# Mutational analysis of a minibinder against a *Mesorhizobium* thermonuclease family protein

The target, a thermonuclease family protein from an unclassified *Mesorhizobium*, possibly one domain of it: MASLPSSWKKGRLVVPPPKPQAAIEPFDGKLFIQPVDDLRVGNRKIVLCGVAFTKPQSLRAIVTDAARRDYQGLALTCRPVGMGTPCDGNVATKFGDAIVVKCLTSDGADLAAKVAENGILCGQPAQAGSTYRSCLSGS

The starting design, a 76-residue minibinder: SEELVEKAVKLVKKYRDYGPDLNNFYNALQRYKNGANLSKDQLKYFIKLAKKVAKYFEGEERKLIKKIVKFLKSLQ

In silico complex, binder last:
């Protein structure tokens, strides 16, 4: 199979439309916060779609301690999602060896919303619009 | 380098529906642009992905993505 159509030669890019992809199964597990920007659920590394750690690295330990106090060991159901905009696809996308997910607590609350509301992680408008609180000044 | 990342975002936005590599690169650029910290593994992934995306372009667009590769390597 050719890796590129000929229309790509002059700085134009043409690829076939994406084919439907198999649904990726949700998974359960307990949250393990290694530091606040290295999360696992069960034995899987995850990235919560729509939020990220954006504070200076000097605050990483303090924020990690706060996050562990509030959320370490929390039982979650996580569904792989794409890193598209918005975070509502059923297409798994990886970021390094982490899978991009949306995770719900046992009572149905969105973990990303909880951690953004508390300022532990910060909303990423490119991925989730205004769904999650950003950490920008005046917002 | 903020300007460089913004130029790359604008370029790749046009093509993010063309395949998973381009969409993933667009989202990684946006995540970085919005201040997300990257782990060592995530940065290695981003560099590898940028190199792959550069091969989909020629001319000035390829040069732009290669400048992104050099920038990301400087963060290691």
């Amino acid at each position: 199979m050719a890796s590129l159509p000929s229309s790509w030669k002059k700085g134009r890019l043409v690829v076939p439309p994406p084919k439907p992809q198999a649904a990726i199964e949700p998974f359960d597990g307990k949250l393990f916060i290694q530091p606040v920007d290295d999360l696992r659920v069960g034995n899987r590394k995850i990235v919560l779609c729509g939020v990220a750690f954006t504070k200076p690295q000097s605050l990483r330990a303090i924020v990690t301690d706060a996050a562990r106090r509030d959320y370490q060991g929390l039982a979650l159901t996580c569904r792989p999602v794409g890193m598209g905009t918005p975070c509502d696809g059923n297409v798994a996308t990886k970021f390094g060896d982490a899978i991009v997910v949306k995770c719900l607590t046992s009572d149905g609350a969105d973990l990303a919303a909880k951690v953004a509301e508390n300022g532990i992680l910060c909303g990423q408008p490119a991925q989730a619009g205004s769904t999650y609180r950003s950490c920008l000044s005046g917002s | 380098s903020e300007e460089l990342v913004e130029k790359a975002v604008k370029l790749v936005k046009k093509y993010r529906d063309y395949g998973p590599d381009l969409n993933n690169f667009y989202n990684a650029l946006q995540r970085y642009k919005n201040g997300a910290n990257l782990s060592k593994d995530q940065l290695k992934y981003f560099i590898k992905l940028a190199k792959k995306v550069a091969k989909y372009f020629e001319g000035e667009e390829r040069k732009l993505i290669k400048k992104i590769v050099k920038f990301l390597k400087s963060l290691q």

The site consists largely of target loops. Initially, binder Ala28, Arg31, Leu38, Gln42 and Tyr45 surround target Phe95. Binder Asn37 lies along target Phe53 to Gln57, binder Gln30 meets target Ala126, and binder Tyr18 rests on target Val15.

All structures and binding effects described here are computed, and none is measured. Each variant is made from the incumbent, the best design so far, and compared with it.

## R31G

The R31G variant is predicted to bind more weakly than the incumbent and is discarded. Arg31, in the binder's second helix, packs on target Phe95 and hydrogen-bonds to the backbone of target Val51. Glycine can supply neither side-chain interaction and may loosen the helix. No reliable pose emerges.

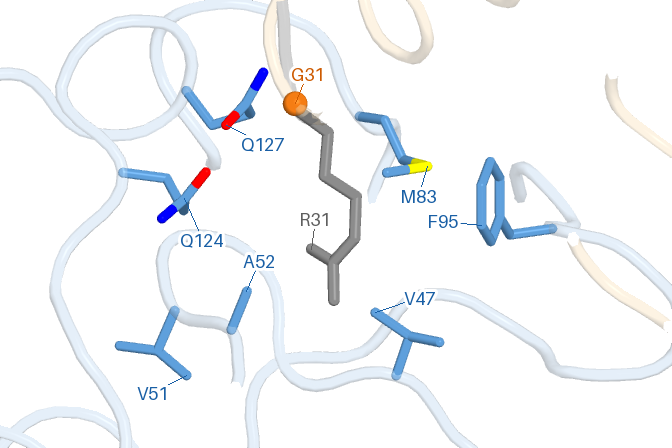
R31G overlaid on the earlier pose near target Val51 and Phe95, with the old side chain gray, the new residue orange and target residues blue. Throughout, dashed lines are the polar contacts of just the one model drawn; the text follows the consensus of the predictions, so the two can differ.

## G35R

Versus the incumbent, G35R is expected to bind about equally well and is not retained. Binder Gly35, in a loop, only grazes target Phe53 and Thr54. The pose shifts with arginine, which also brushes target Ser139 but finds no firm partner.

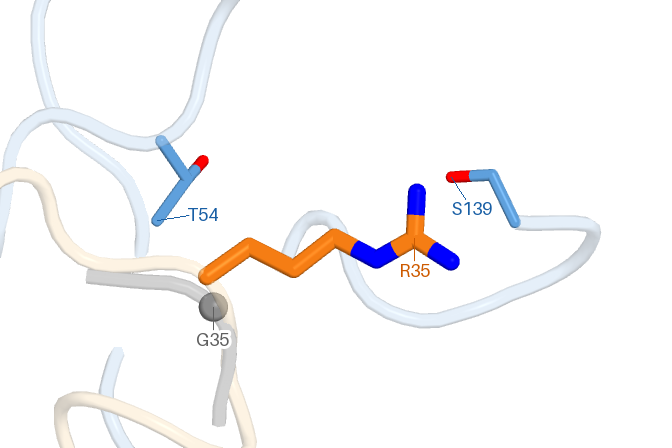
G35R near target Thr54 and Ser139.

## Y18D, G35Q and N37D

Given Y18D, G35Q and N37D, the binder is predicted to bind worse, so the incumbent stands. No dependable pose is found. The mutations remove the ring lying on target Val15, enlarge binder position 35, and replace the Asn37 amide, which hydrogen-bonds to target Gln57 and the Lys55 backbone. An aspartate side chain cannot donate hydrogen bonds, but its share of the loss is unknown.

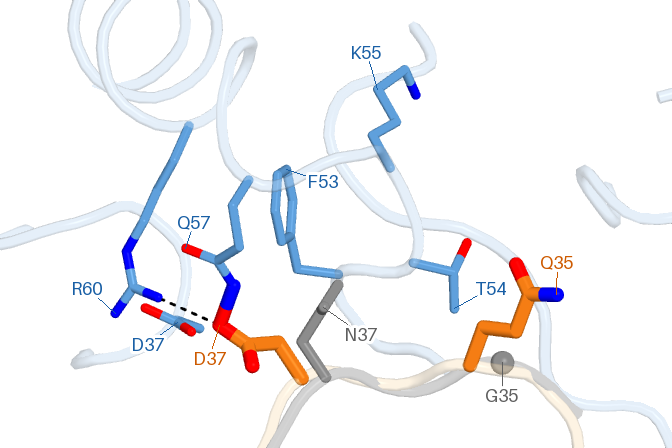
N37D and G35Q near target Phe53, Lys55 and Gln57.

## R16D

The R16D variant has about the same predicted affinity as the incumbent, which is kept. Binder Arg16, in the loop after the first helix, skims target Thr85, whereas aspartate makes no lasting contact. Elsewhere, binder Asn34 gains a backbone hydrogen bond to target Gln124. Position 16 appears peripheral enough in this pose to tolerate charge reversal.

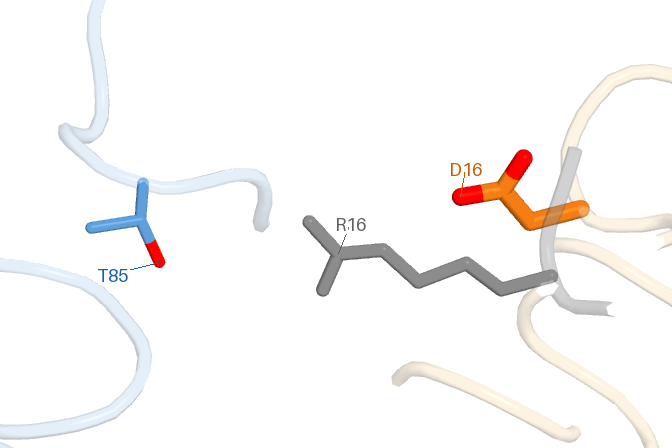
R16D near target Thr85.

## Y45T

Against the incumbent, Y45T is modelled as roughly equal and is not adopted. Tyr45, in the binder's third helix, covers target Phe95 and Gly96; threonine reaches only Phe95. Binder Arg31 and Leu38 lose their packing on that ring, and binder Asp41 approaches the like-charged target Asp38. A new backbone hydrogen bond between binder Tyr56 and target Val14 may compensate. An aromatic residue seems dispensable at position 45.

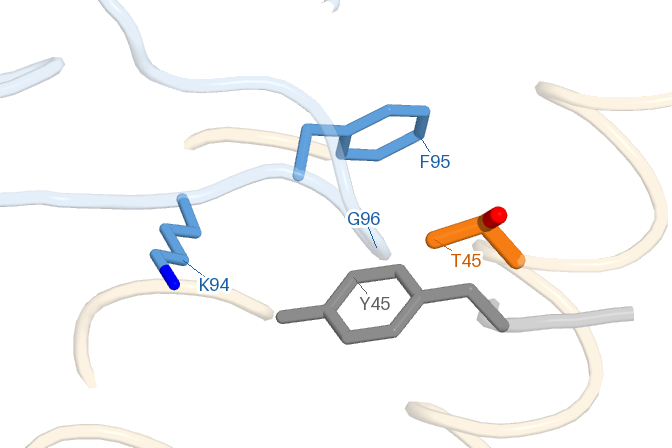
Y45T beside target Phe95 and Gly96.

## Y45R

With Y45R, the binder is expected to bind worse, and the mutation is dropped. The packing of binder Tyr45 on target Phe95 and Gly96 gives way to an uncertain pose. Since threonine is tolerated, the likely difficulty is placing a long, charged side chain against this nonpolar patch.

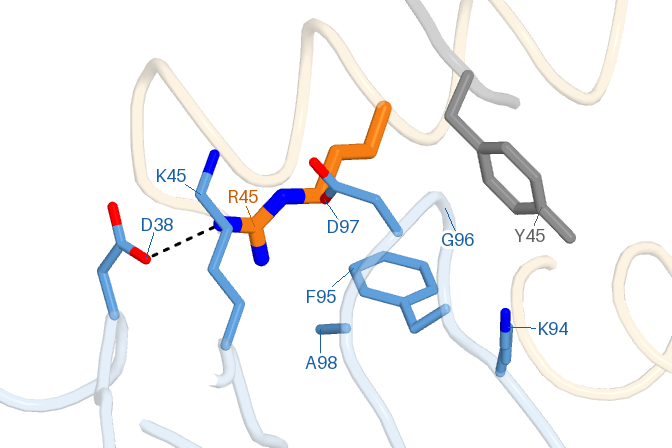
Y45R near target Lys94, Phe95, Gly96 and Asp97.

## E61M

The E61M variant is computed to bind about as strongly as the incumbent and is set aside. Glu61, in the binder's fourth helix, has no persistent target contact. Methionine packs on target Trp8, a chemically reasonable pairing that brings no evident benefit.

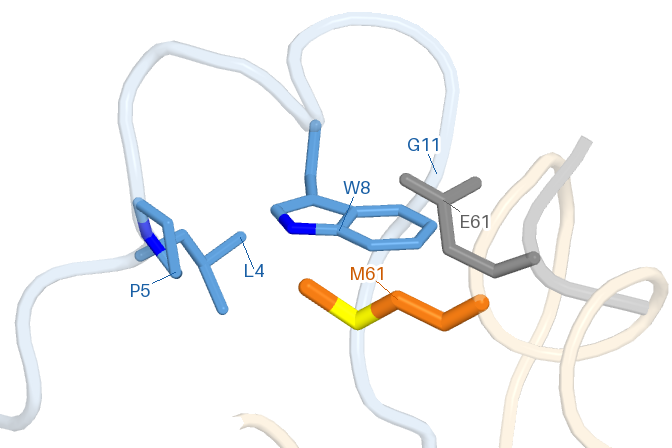
E61M near target Trp8 and Gly11.

## Y18H

Versus the incumbent, Y18H is predicted to bind far better, and it becomes the new incumbent. Tyrosine in this binder loop packs on target Val15, while histidine packs on target Leu13. Binder Tyr56 also gains a backbone hydrogen bond with target Val14. The smaller ring may let this target segment settle against the binder. However, the same bond appears with Y45T without benefit, so the contacts do not fully explain the gain.

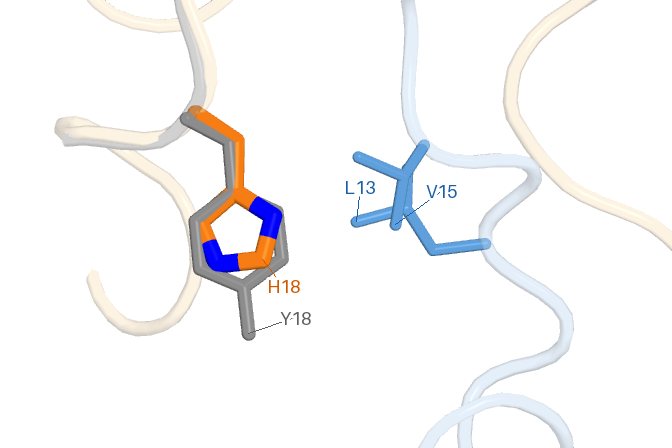
Y18H near target Leu13 and Val15, with the old binder overlaid on the new pose.

## G35Q, E58V and E61L

If G35Q, E58V and E61L are added, predicted binding is far worse, and none is kept. In the incumbent, binder loop residue Glu58 packs on target Arg12 and shares a backbone hydrogen bond with it, while binder Glu61 grazes it and Gly35 makes only marginal contacts. The variant has no convincing pose. Removing two acids near an arginine could be costly, but the three effects cannot be separated.

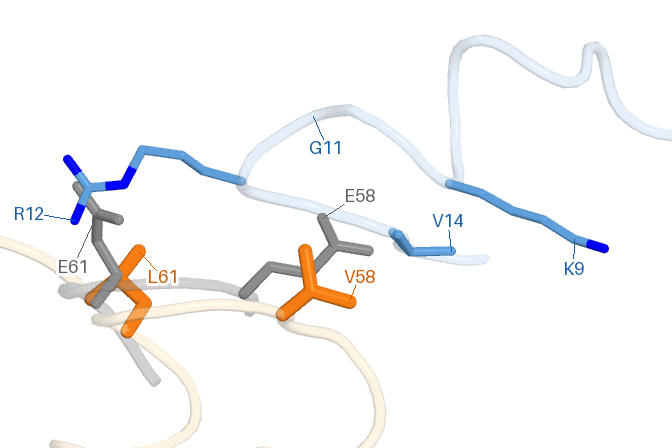
E58V and E61L near target Arg12 and Val14.

## N34D

The N34D variant is predicted to bind more strongly than the incumbent and replaces it. Asn34, at the end of the binder's second helix, packs on target Gln124 and hydrogen-bonds to the Ala126 backbone. Aspartate keeps both interactions and extends its packing to target Pro125 and Ala126. These two residues begin a short helix, where exposed backbone NH groups would plausibly favor a carboxylate.

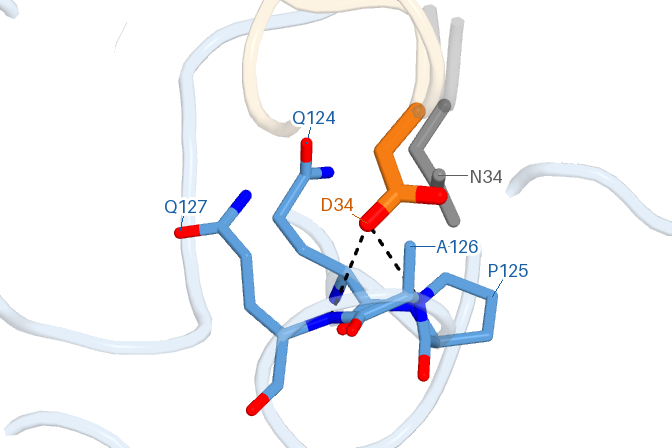
N34D beside target Gln124, Pro125 and Ala126.

## L22R, N23D and R31A

Compared with the incumbent, the combination of L22R, N23D and R31A has far weaker predicted binding and is rejected. All three lie in the binder's second helix. Position 22 stays marginal, position 23 loses its hydrogen bond to target Thr93, and alanine at 31 gives up target Val51 and Phe95. The pose shifts, and binder Arg16, Asn24 and Asn27 lose their packing on target Met83, Lys94 and Thr93, respectively. The result is consistent with R31G, although it does not isolate Arg31.

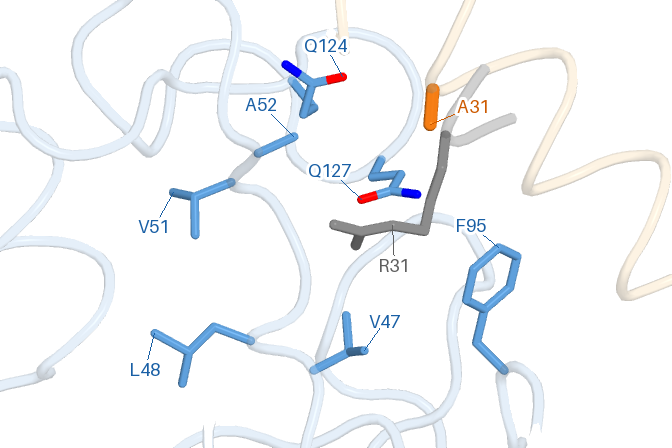
R31A near target Val51, Phe95, Gln124 and Gln127.

## N24P

Given N24P, the binder is computed to bind far worse, so the incumbent remains. Binder Asn24 packs on target Lys94 and hydrogen-bonds to its backbone; proline holds no stable contact. The pose moves, and the binder also loses contacts with target Met83 and Thr93. Proline lacks both the side-chain amide and a backbone NH, and may distort the second helix.

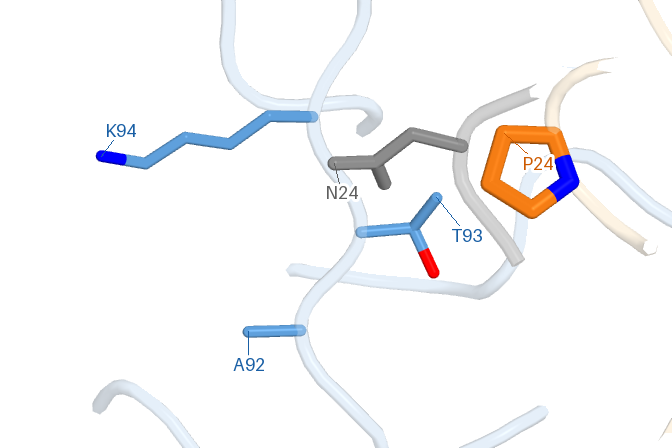
N24P near target Ala92, Thr93 and Lys94.

## H18Q, N27W and E61L

The variant carrying H18Q, N27W and E61L is modelled as weaker than the incumbent and is not pursued. Binder position 18, on target Val15 in the current model, moves to Leu13, and binder Leu61 packs on target Gly11. Tryptophan at binder position 27 trades target Thr93 for Val47, Val91, Phe95, Val100 and Gln127. Meanwhile, binder Arg16, Asn23 and Asn24 lose contacts, and binder Asp41 nears target Asp38. The large ring may displace its neighbors, though the loss of His18 could equally be responsible.

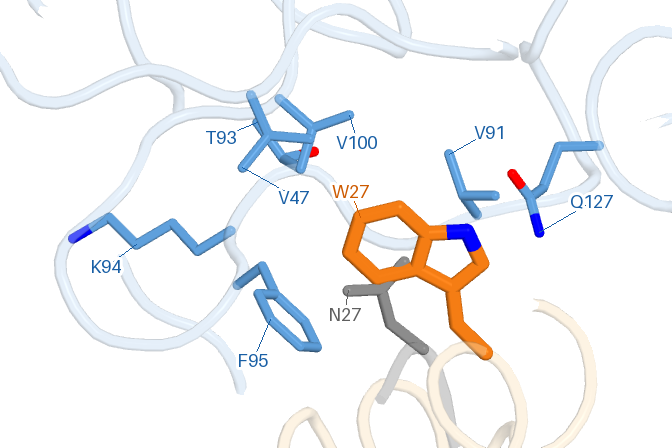
N27W among target Val47, Val91, Phe95, Val100 and Gln127.

## N24G

Versus the incumbent, N24G is expected to bind far worse and is discarded. Like proline, glycine loses target Lys94, and the binder's contacts with target Met83 and Thr93 again disappear. The two replacements both lack the amide and both suit helices poorly, so either lost contact or a disturbed helix could account for their behavior.

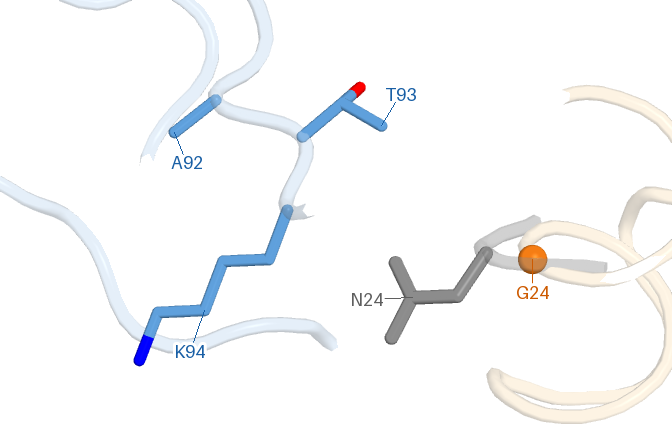
N24G near target Ala92, Thr93 and Lys94.

## H18D, D34N and Y45E

With H18D, D34N and Y45E, the binder is predicted to bind far worse, and the incumbent is unchanged. Binder Asp18 packs on target Leu13, while binder Glu45 still covers target Phe95 and Gly96, now with a charge. Binder Asn34 loses the hydrogen bond to target Ala126 and retains only faint contact. Binder Tyr15 and Gln42 gain contacts, but Arg16, Asn23 and Asn24 lose theirs, and Asp41 approaches target Asp38. Two favorable residues are removed together, so no single cause can be assigned.

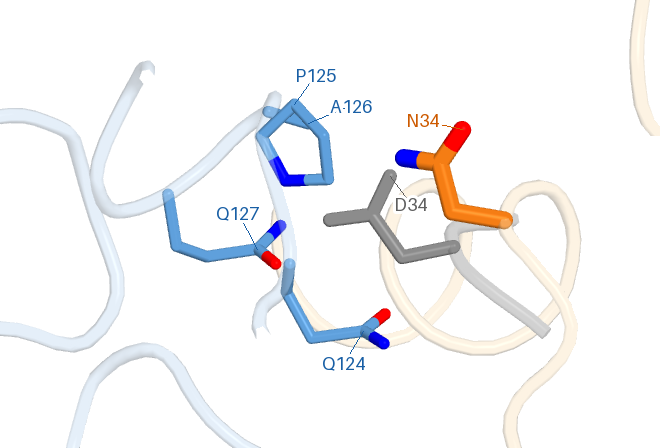
D34N beside target Gln124, Pro125 and Ala126.

## N37H

The N37H variant is predicted to bind about as strongly as the incumbent and is not carried forward. Like asparagine, histidine in this binder loop packs on target Phe53, Thr54 and Gln57 and hydrogen-bonds to the Lys55 backbone, but the bonds to Phe53 and Gln57 are lost. Binder Arg31 also loses its bond to target Val51. New hydrogen bonds from binder His18, Gln30 and Tyr45 to the backbone of target Pro16, Ala126 and Lys94, respectively, may offset these losses.

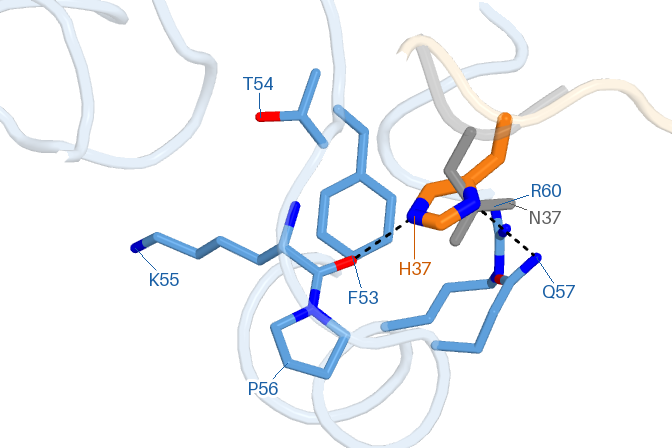
N37H beside target Phe53, Thr54, Lys55 and Gln57.

## P20S, N27S and S39N

Against the incumbent, the combination of P20S, N27S and S39N has stronger predicted binding and is adopted. Binder position 20 still only brushes target Gln21. Binder Ser27 leaves target Thr93 to pack on Val91 and hydrogen-bond to the Ala92 backbone. In a binder loop, Asn39 turns a glancing contact with target Asp37 into packing and a hydrogen bond to its backbone.

Nearby, binder Arg16 exchanges target Met83 for a bond to the Gly89 backbone, and binder Asn23 moves from target Thr93 to Ala92. Binder Asn24 loses its bond to target Lys94, suggesting that this bond is not itself essential. No one mutation can be credited.

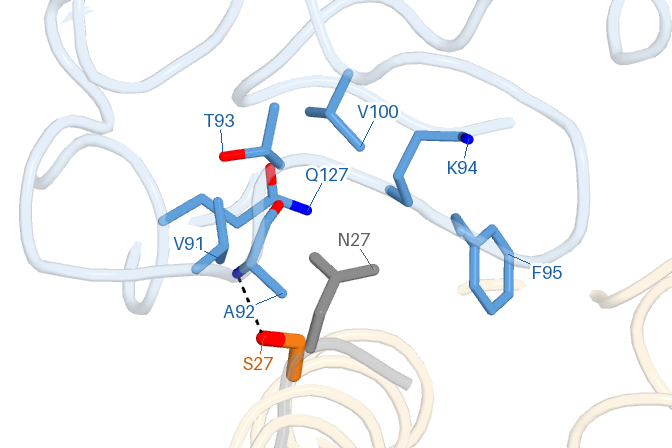
N27S near target Val91, Ala92 and Thr93.

## The resulting design

The best design carries Y18H, P20S, N27S, N34D and S39N. It has a confidently modelled interface and is predicted to bind far better than the starting design.

Its sequence: SEELVEKAVKLVKKYRDHGSDLNNFYSALQRYKDGANLNKDQLKYFIKLAKKVAKYFEGEERKLIKKIVKFLKSLQ

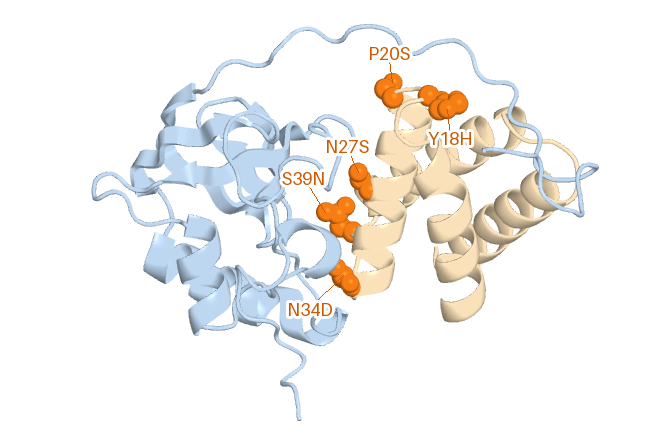
The whole final complex, with the target pale blue, the binder pale orange and side chains that differ from the start shown as orange spheres.

## What the target asks of a binder

The predictions favor a binder that surrounds target Phe95, here with Arg31, Leu38, Gln42 and Tyr45, while engaging the backbone of the adjoining loops. They favor keeping the long arginine at binder position 31 and an uncharged residue, tyrosine or threonine, at 45.

The most clearly supported preferences are histidine at binder position 18, beside target Leu13 to Val15, and aspartate at 34, against the helix beginning at target Pro125. Binder position 37 accepts asparagine or histidine, both able to donate a hydrogen bond to the target Lys55 backbone. Small polar residues, binder Ser27 and Asn39, suit the backbone at target Ala92 and Asp37, though they are supported only jointly with Ser20.

The predictions disfavor glycine or proline in place of binder Asn24, glycine at 31 and arginine at 45. More tentatively, they argue against removing both binder acids at 58 and 61. Extra nonpolar contact alone, as with binder Met61, brings no predicted gain.